Q: A loop tyrosine, met by a run of nanobody backbone, marks this site on the cytochrome b5 heme-binding domain of human neudesin.

The target is: VRLFTEEELARYGGEEEDQPIYLAVKGVVFDVTSGKEFYGRGAPYNALTGKDSTRGVAKMSLDPADLTHDTTGLTAKELEALDEVF

The starting nanobody is: EVQLVESGGGLVQPGRSLTLSCAASGFDGNFNVMGWYRQAPGKQRELVAAIFRTITHYADSVKGRFTISRDNAKNSIYLQMNSLRPEDTALYYCAAFRFSISGNQFYWGQGTQVTVSS

Here is the predicted structure of the unmutated complex.
């Protein structure tokens, strides 16, 4: 298991071609490099990468306010949505 | 063995509509992301539409004309293509991706041809 600070994780948001692409959900880092067609630079869901996007995944949102790990105020249904990743 | 199977392509006149379907088989879960890409002869493959859960995305060239939808129970996606133009002519591919703690899975279909011509 490799641990990432927020600063380290931010380096892996798909902006550099030679770097892997990571995103985190509930503190677990996933390597989504093989999914670069969806997550890479200029791809539709790139905004979720390089950070812990737990809230955005749970709420099904790409709003900038939801691109964070903060789960405050999430409903039980939204929290259940995270189970599909695990 | 996971397979993505596209259907619904064909030859149509400009201004007409087609619905493409893509069904996944051999997979017991849901993909995080599914989408449609297309490649015209001599062109690079380009994203047409994608869906992540309920969040949709469209290439600028198809906004307002194409609609992606998803049936999670059937692990399928659809692309409703209205007001088709000759520049929409291409081989349309379904793609799907899942990341999970058990591993990542990315798949392409073999494609279905859409030809828009007078």
């Amino acid at each position: 298991v490799r641990l990432f600070t927020e600063e380290e994780l931010a380096r892996y948001g798909g902006e550099e071609e030679d770097q892997p692409i990571y995103l985190a959900v509930k503190g677990v880092v996933f390597d989504v490099t093989s999914g670069k067609e969806f997550y890479g630079r200029g791809a539709p869901y790139n905004a979720l990468t390089g950070k812990d996007s737990t809230r955005g995944v749970a709420k099904m949102s790409l709003d900038p306010a939801d691109l964070t790990h903060d789960t405050t105020g999430l409903t039980a249904k939204e929290l259940e949505a995270l189970d599909e990743v695990f | 063995e996971v397979q993505l199977v596209e259907s619904g392509g064909g030859l149509v006149q400009p201004g007409r509509s087609l619905t493409l379907s893509c069904a996944a088989s051999g997979f017991d879960g849901n993909f995080n992301v599914m989408g449609w890409y297309r490649q015209a002869p001599g062109k690079q493959r380009e994203l047409v539409a994608a869906i992540f859960r309920t969040i949709t995305h469209y290439a600028d060239s198809v906004k307002g004309r194409f609609t992606i939808s998803r049936d999670n129970a059937k692990n399928s996606i659809y692309l409703q293509m209205n007001s088709l133009r000759p520049e929409d002519t291409a081989l349309y591919y379904c793609a799907a991706f899942r990341f999970s703690i058990s591993g990542n899975q990315f798949y392409w279909g073999q494609g279905t041809q859409v030809t828009v011509s007078s």

How do they fit together?

A: That tyrosine is the target's Tyr45, which hydrogen-bonds to the backbone of the binder's CDR2 loop. CDR3 covers the target from Phe30 to Tyr39, while the framework meets target Glu37, Phe38 and Pro44. Numbering is sequential along each chain, not by an antibody scheme. All structures and binding changes here are computed, not measured.

Q: How would R53L/F97H/N104D change engagement with the target?

A: It strengthens predicted engagement and becomes the baseline. In CDR3, His97 keeps a ring against target Phe38 and Tyr39 while adding hydrogen bonds to Ser34 and the Gly35 backbone. Binder Asp104 trades a bond to the target's Asp31 backbone for bonds to Thr33 and Ser34. These may outweigh its like charge near Asp31 and binder position 53's lost salt bridge to target Glu84, though no substitution is isolated.

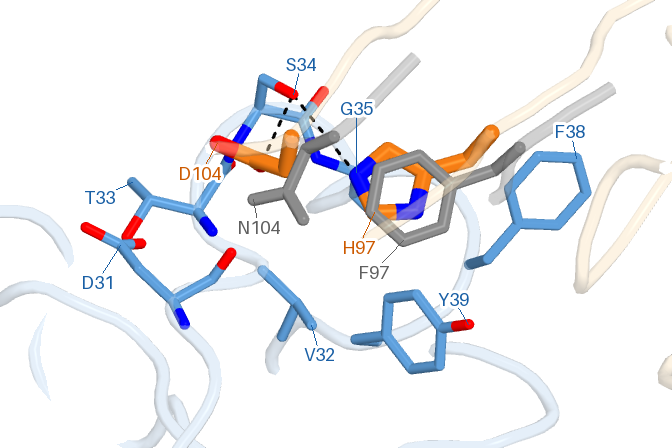
F97H and N104D beside target Asp31 to Gly35, with old side chains gray, new ones orange and target residues blue. The close-ups each come from a single predicted structure, whose polar contacts are dashed; a bond that most other predictions lack is treated as absent in the text.

Q: Does F52L/T54R make the binder stick better?

A: Yes, predicted binding improves, and both substitutions carry forward. In CDR2, Leu52 keeps its contact and backbone bond with target Tyr45, but lacks phenylalanine's reach to Leu48 and Val57. Where threonine only grazes target Met60, binder Arg54 rests against it and forms a salt bridge with Glu84, a plausible source of the gain.

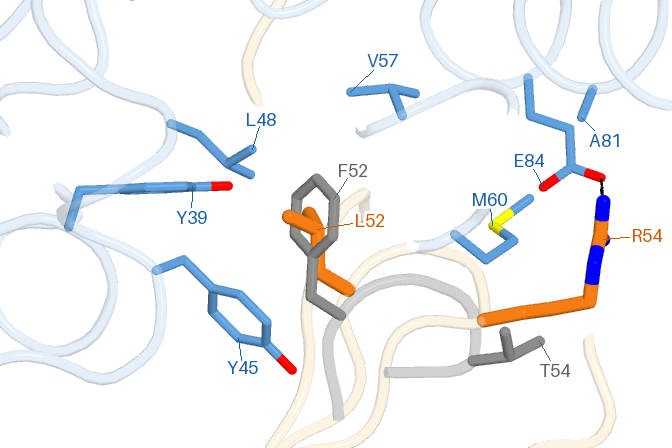
F52L and T54R with target Tyr45, Leu48, Met60 and Glu84.

Q: Does V33A/H57A damage the interface?

A: No, it is predicted to benefit binding, and becomes the baseline. Ala33 in CDR1 keeps target Phe38 but gives up Tyr39 and Tyr45. Position 57 in CDR2 shifts from target Pro44 to Tyr45. Smaller side chains may let the surfaces settle together, but the contacts alone don't explain the gain.

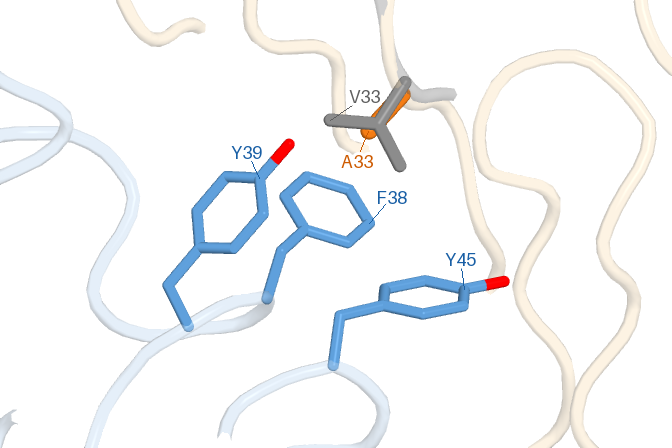
V33A with target Phe38, Tyr39 and Tyr45.

Q: In what direction, if any, would I51L/H97I/D104S move binding?

A: Sharply downward in the prediction, so the baseline stays. Binder Leu51 preserves the backbone bond to target Tyr45. The side chain of binder Ile97, however, cannot make histidine's hydrogen bonds to target Ser34 and Gly35, and binder Ser104 still bonds to Ser34 but loses Thr33. A thinner polar network is the likely cost.

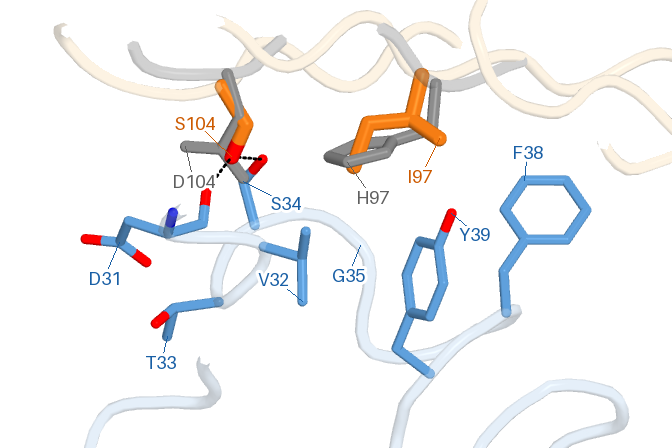
D104S and H97I with target Asp31 to Gly35, Phe38 and Tyr39.

Q: With A33L/I55H/I101F, does the binder hold on any differently?

A: Yes, its modelled hold weakens, and the set is dropped. Binder Leu33 reaches target Tyr39 and Tyr45, His55 in CDR2 adds a hydrogen bond to Tyr45, and Phe101 in CDR3 adds target Val28. Yet binder Ala50 and Ile51 lose their backbone bonds to Tyr45, suggesting that added bulk unsettles the fit around that ring.

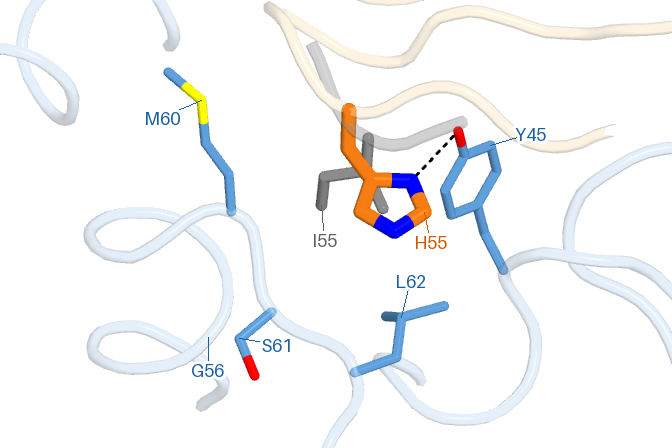
I55H with target Tyr45, Met60 and Leu62.

Q: How would S102E/Q105A change engagement?

A: It strengthens computed engagement, and both substitutions join the baseline. In CDR3, position 102 has no lasting target contact either way, and 105 still only brushes target Ser34. Binder Phe99 even loses target Tyr39, so the contacts leave this gain unexplained.

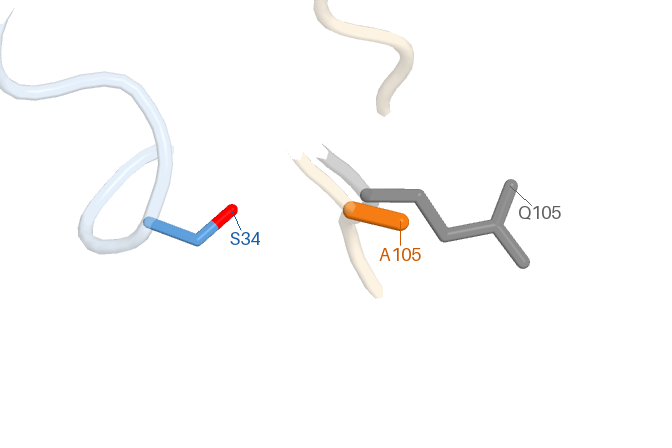
Q105A beside target Ser34.

Q: Does L52F/L53Y make the binder stick better?

A: No, predicted binding is worse, and both leucines stay. Binder Phe52 regains target Leu48, while binder Tyr53 leaves target Met60 for Val57, Glu84 and Val85. Meanwhile CDR3 loses its bond to target Gly35 and its contact with Val85. The larger rings may gain their contacts at that loop's expense.

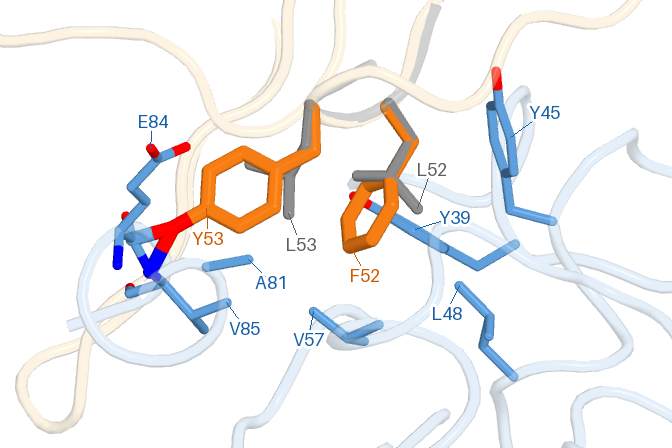
L53Y and L52F with target Tyr45, Leu48, Glu84 and Val85.

Q: Does I51Y/D104I damage the interface?

A: Yes, binding is expected to suffer badly, so neither is kept. Binder Tyr51 retains the backbone bond to target Tyr45, but its neighbour Ala50 no longer nestles against target Phe38 and Tyr45. Binder Ile104 touches only target Val32, with all of aspartate's hydrogen bonds gone. Either substitution could be responsible.

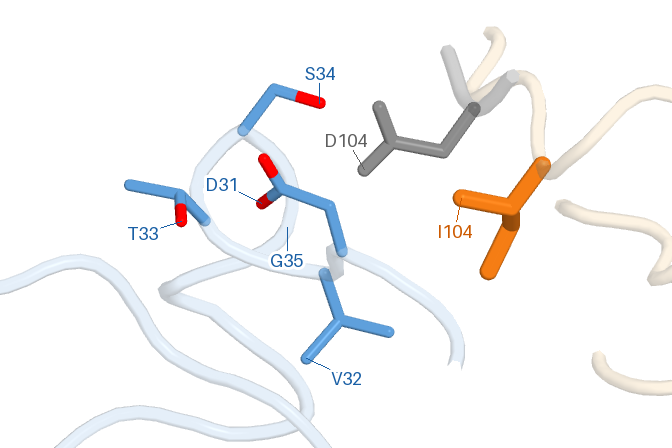
D104I beside target Asp31 to Gly35.

Q: Which way, if any, would A105S/F106K move binding?

A: Far downward, as modelled, leaving the baseline unchanged. In CDR3, Ser105 skims target Ser34 just as alanine does. Binder Lys106 gains a salt bridge to target Glu37 and a bond to the Ser34 backbone, but gives up Phe38, and binder His97 loses its bond to target Gly35. An added charge pair evidently guarantees nothing.

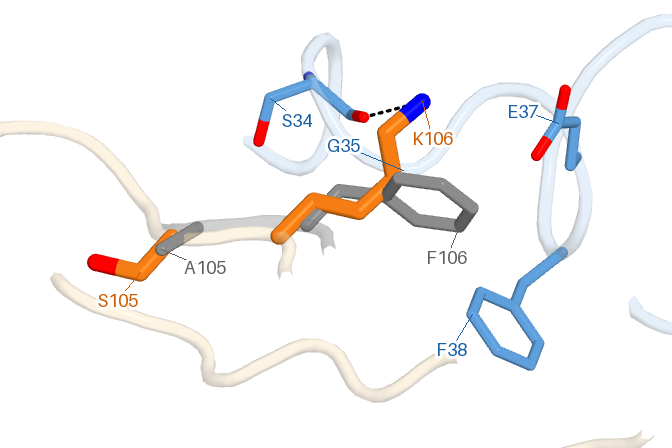
F106K and A105S with target Ser34, Glu37 and Phe38.

Q: If we swap in S100W/F106S, does the binder hold on any differently?

A: Not really; the predicted hold is about the same, and the baseline stands. Binder position 100 hardly reaches target Phe30, even as tryptophan. Binder Ser106 exchanges contact with target Phe38 for hydrogen bonds to Ser34 and Glu37. The bond to target Gly35 disappears here too, so those shared losses cannot alone explain the previous round.

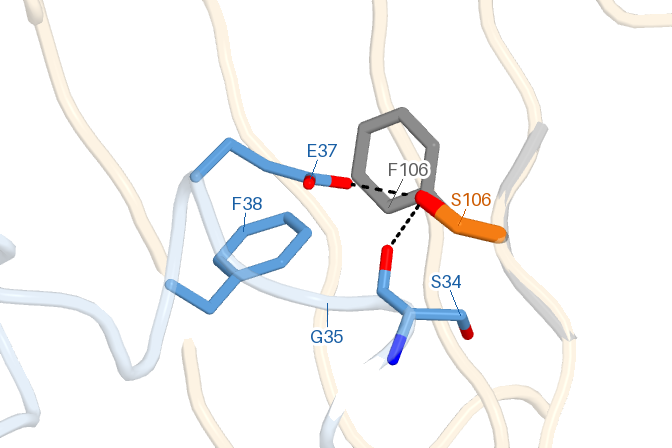
F106S with target Ser34, Glu37 and Phe38.

Q: How would A57F/D104T/F106W change engagement?

A: It greatly weakens predicted engagement and is set aside. Binder Phe57 lies more fully against target Pro44 and Tyr45, but binder Ile51 loses its bond to that tyrosine. In CDR3, Thr104 bonds to target Asp31 and Ser34 but loses Thr33, while Trp106 bonds to target Ser34 and leaves Glu37. Disturbing both patches may explain the drop.

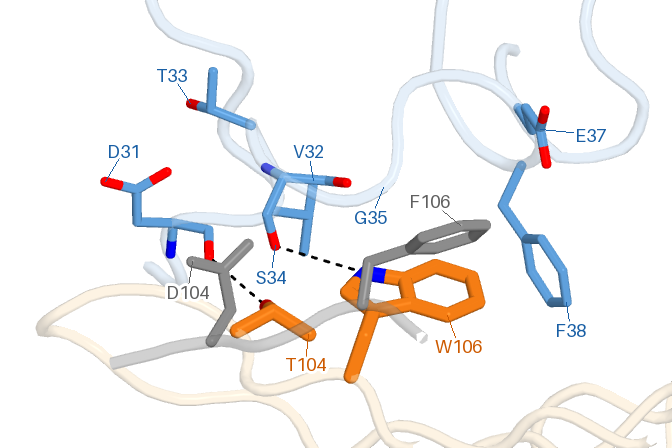
D104T and F106W with target Asp31 to Gly35, Glu37 and Phe38.

Q: Does A57Y/I101S make the binder stick better?

A: No, computed binding is worse, so the baseline remains. Binder Tyr57 leans on target Pro44 and Tyr45, which alanine only grazes, while binder Ser101 largely surrenders isoleucine's contact with target Phe30. Lost hydrophobic cover, crowding near Tyr45, or both could account for it.

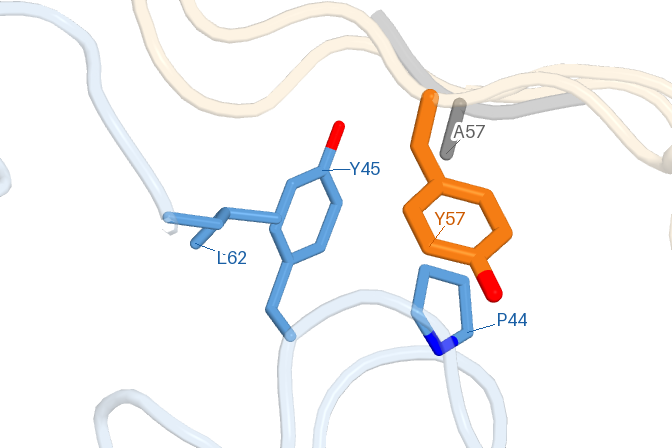
A57Y with target Pro44, Tyr45 and Leu62.

Q: Does L52F/D104N damage the interface?

A: Yes, predicted binding suffers, and neither reversion is kept. Binder Phe52 again reaches target Leu48. Binder Asn104 removes the like charge beside target Asp31 and still bonds to Ser34, but loses the Thr33 backbone. Aspartate may suit this loop because both its side-chain oxygens can accept hydrogen bonds, though this round cannot separate the two substitutions.

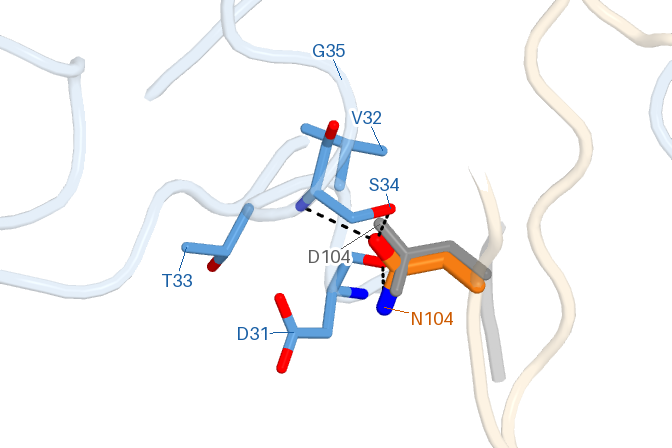
D104N beside target Asp31 to Gly35.

Q: In what direction, if any, would I51Y/D104W move binding?

A: Steeply downward by prediction, and the baseline stays. The binder cannot be placed reliably, so its new contacts are unknown. Tryptophan is unlikely to reproduce aspartate's bonds to target Thr33 and Ser34, and tyrosine at binder position 51 may disturb the stretch that meets target Tyr45.

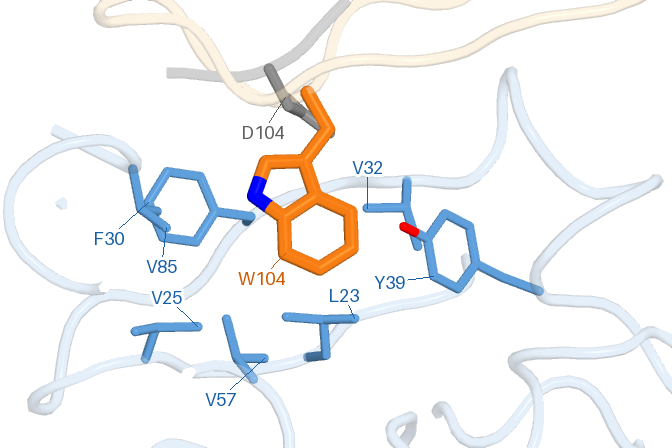
D104W, with the old binder laid onto the new pose, near target Phe30, Val32 and Tyr39.

Q: With R54Y/H97L, does the binder hold on any differently?

A: Yes, it loses much of its predicted hold, and the pair is dropped. Its position is too uncertain to read contacts from. Chemically, tyrosine cannot replace arginine's salt bridge to target Glu84, and leucine cannot supply histidine's hydrogen bonds to target Ser34 and Gly35.

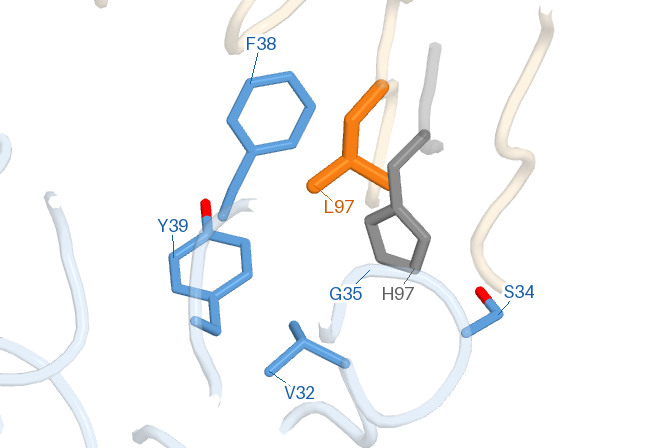
H97L with target Ser34, Gly35, Phe38 and Tyr39.

Q: Which design comes out best overall?

A: The one carrying V33A/F52L/R53L/T54R/H57A/F97H/S102E/N104D/Q105A. It is predicted to bind far better than the start, with a confidently modelled interface.

Its sequence is: EVQLVESGGGLVQPGRSLTLSCAASGFDGNFNAMGWYRQAPGKQRELVAAILLRITAYADSVKGRFTISRDNAKNSIYLQMNSLRPEDTALYYCAAHRFSIEGDAFYWGQGTQVTVSS

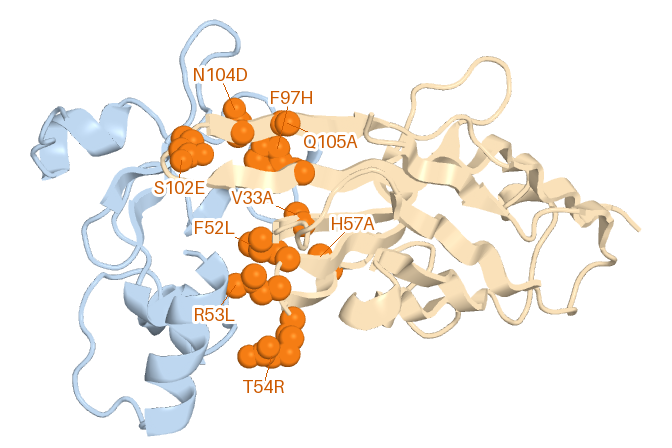
The whole final complex, target pale blue and binder pale orange, with side chains that differ from the start as orange spheres.

Q: What does this target want from a binder?

A: The predictions favor polar partners for the target's Thr33 to Gly35 loop, namely binder His97 and Asp104. Every variant replacing either fares worse, although always alongside other substitutions. Around target Tyr45, they favor intact backbone bonds from binder positions 50, 51, 52 and 55, with isoleucine at 51 and 55, leucine at 52, and small alanines at 33 and 57.

They also favor binder Leu53 and Arg54 against target Met60, with the arginine pairing with Glu84, and hydrophobic cover for target Phe30 from binder Phe99 and Ile101. Binder position 106 is less clear: phenylalanine serves, and serine is tolerated in one pairing. Binder Glu102 and Ala105 help together, for no visible reason.

The predictions argue against extra bulk around target Tyr45, and against trading the hydrogen bonds of binder His97 and Asp104 for hydrophobic contact.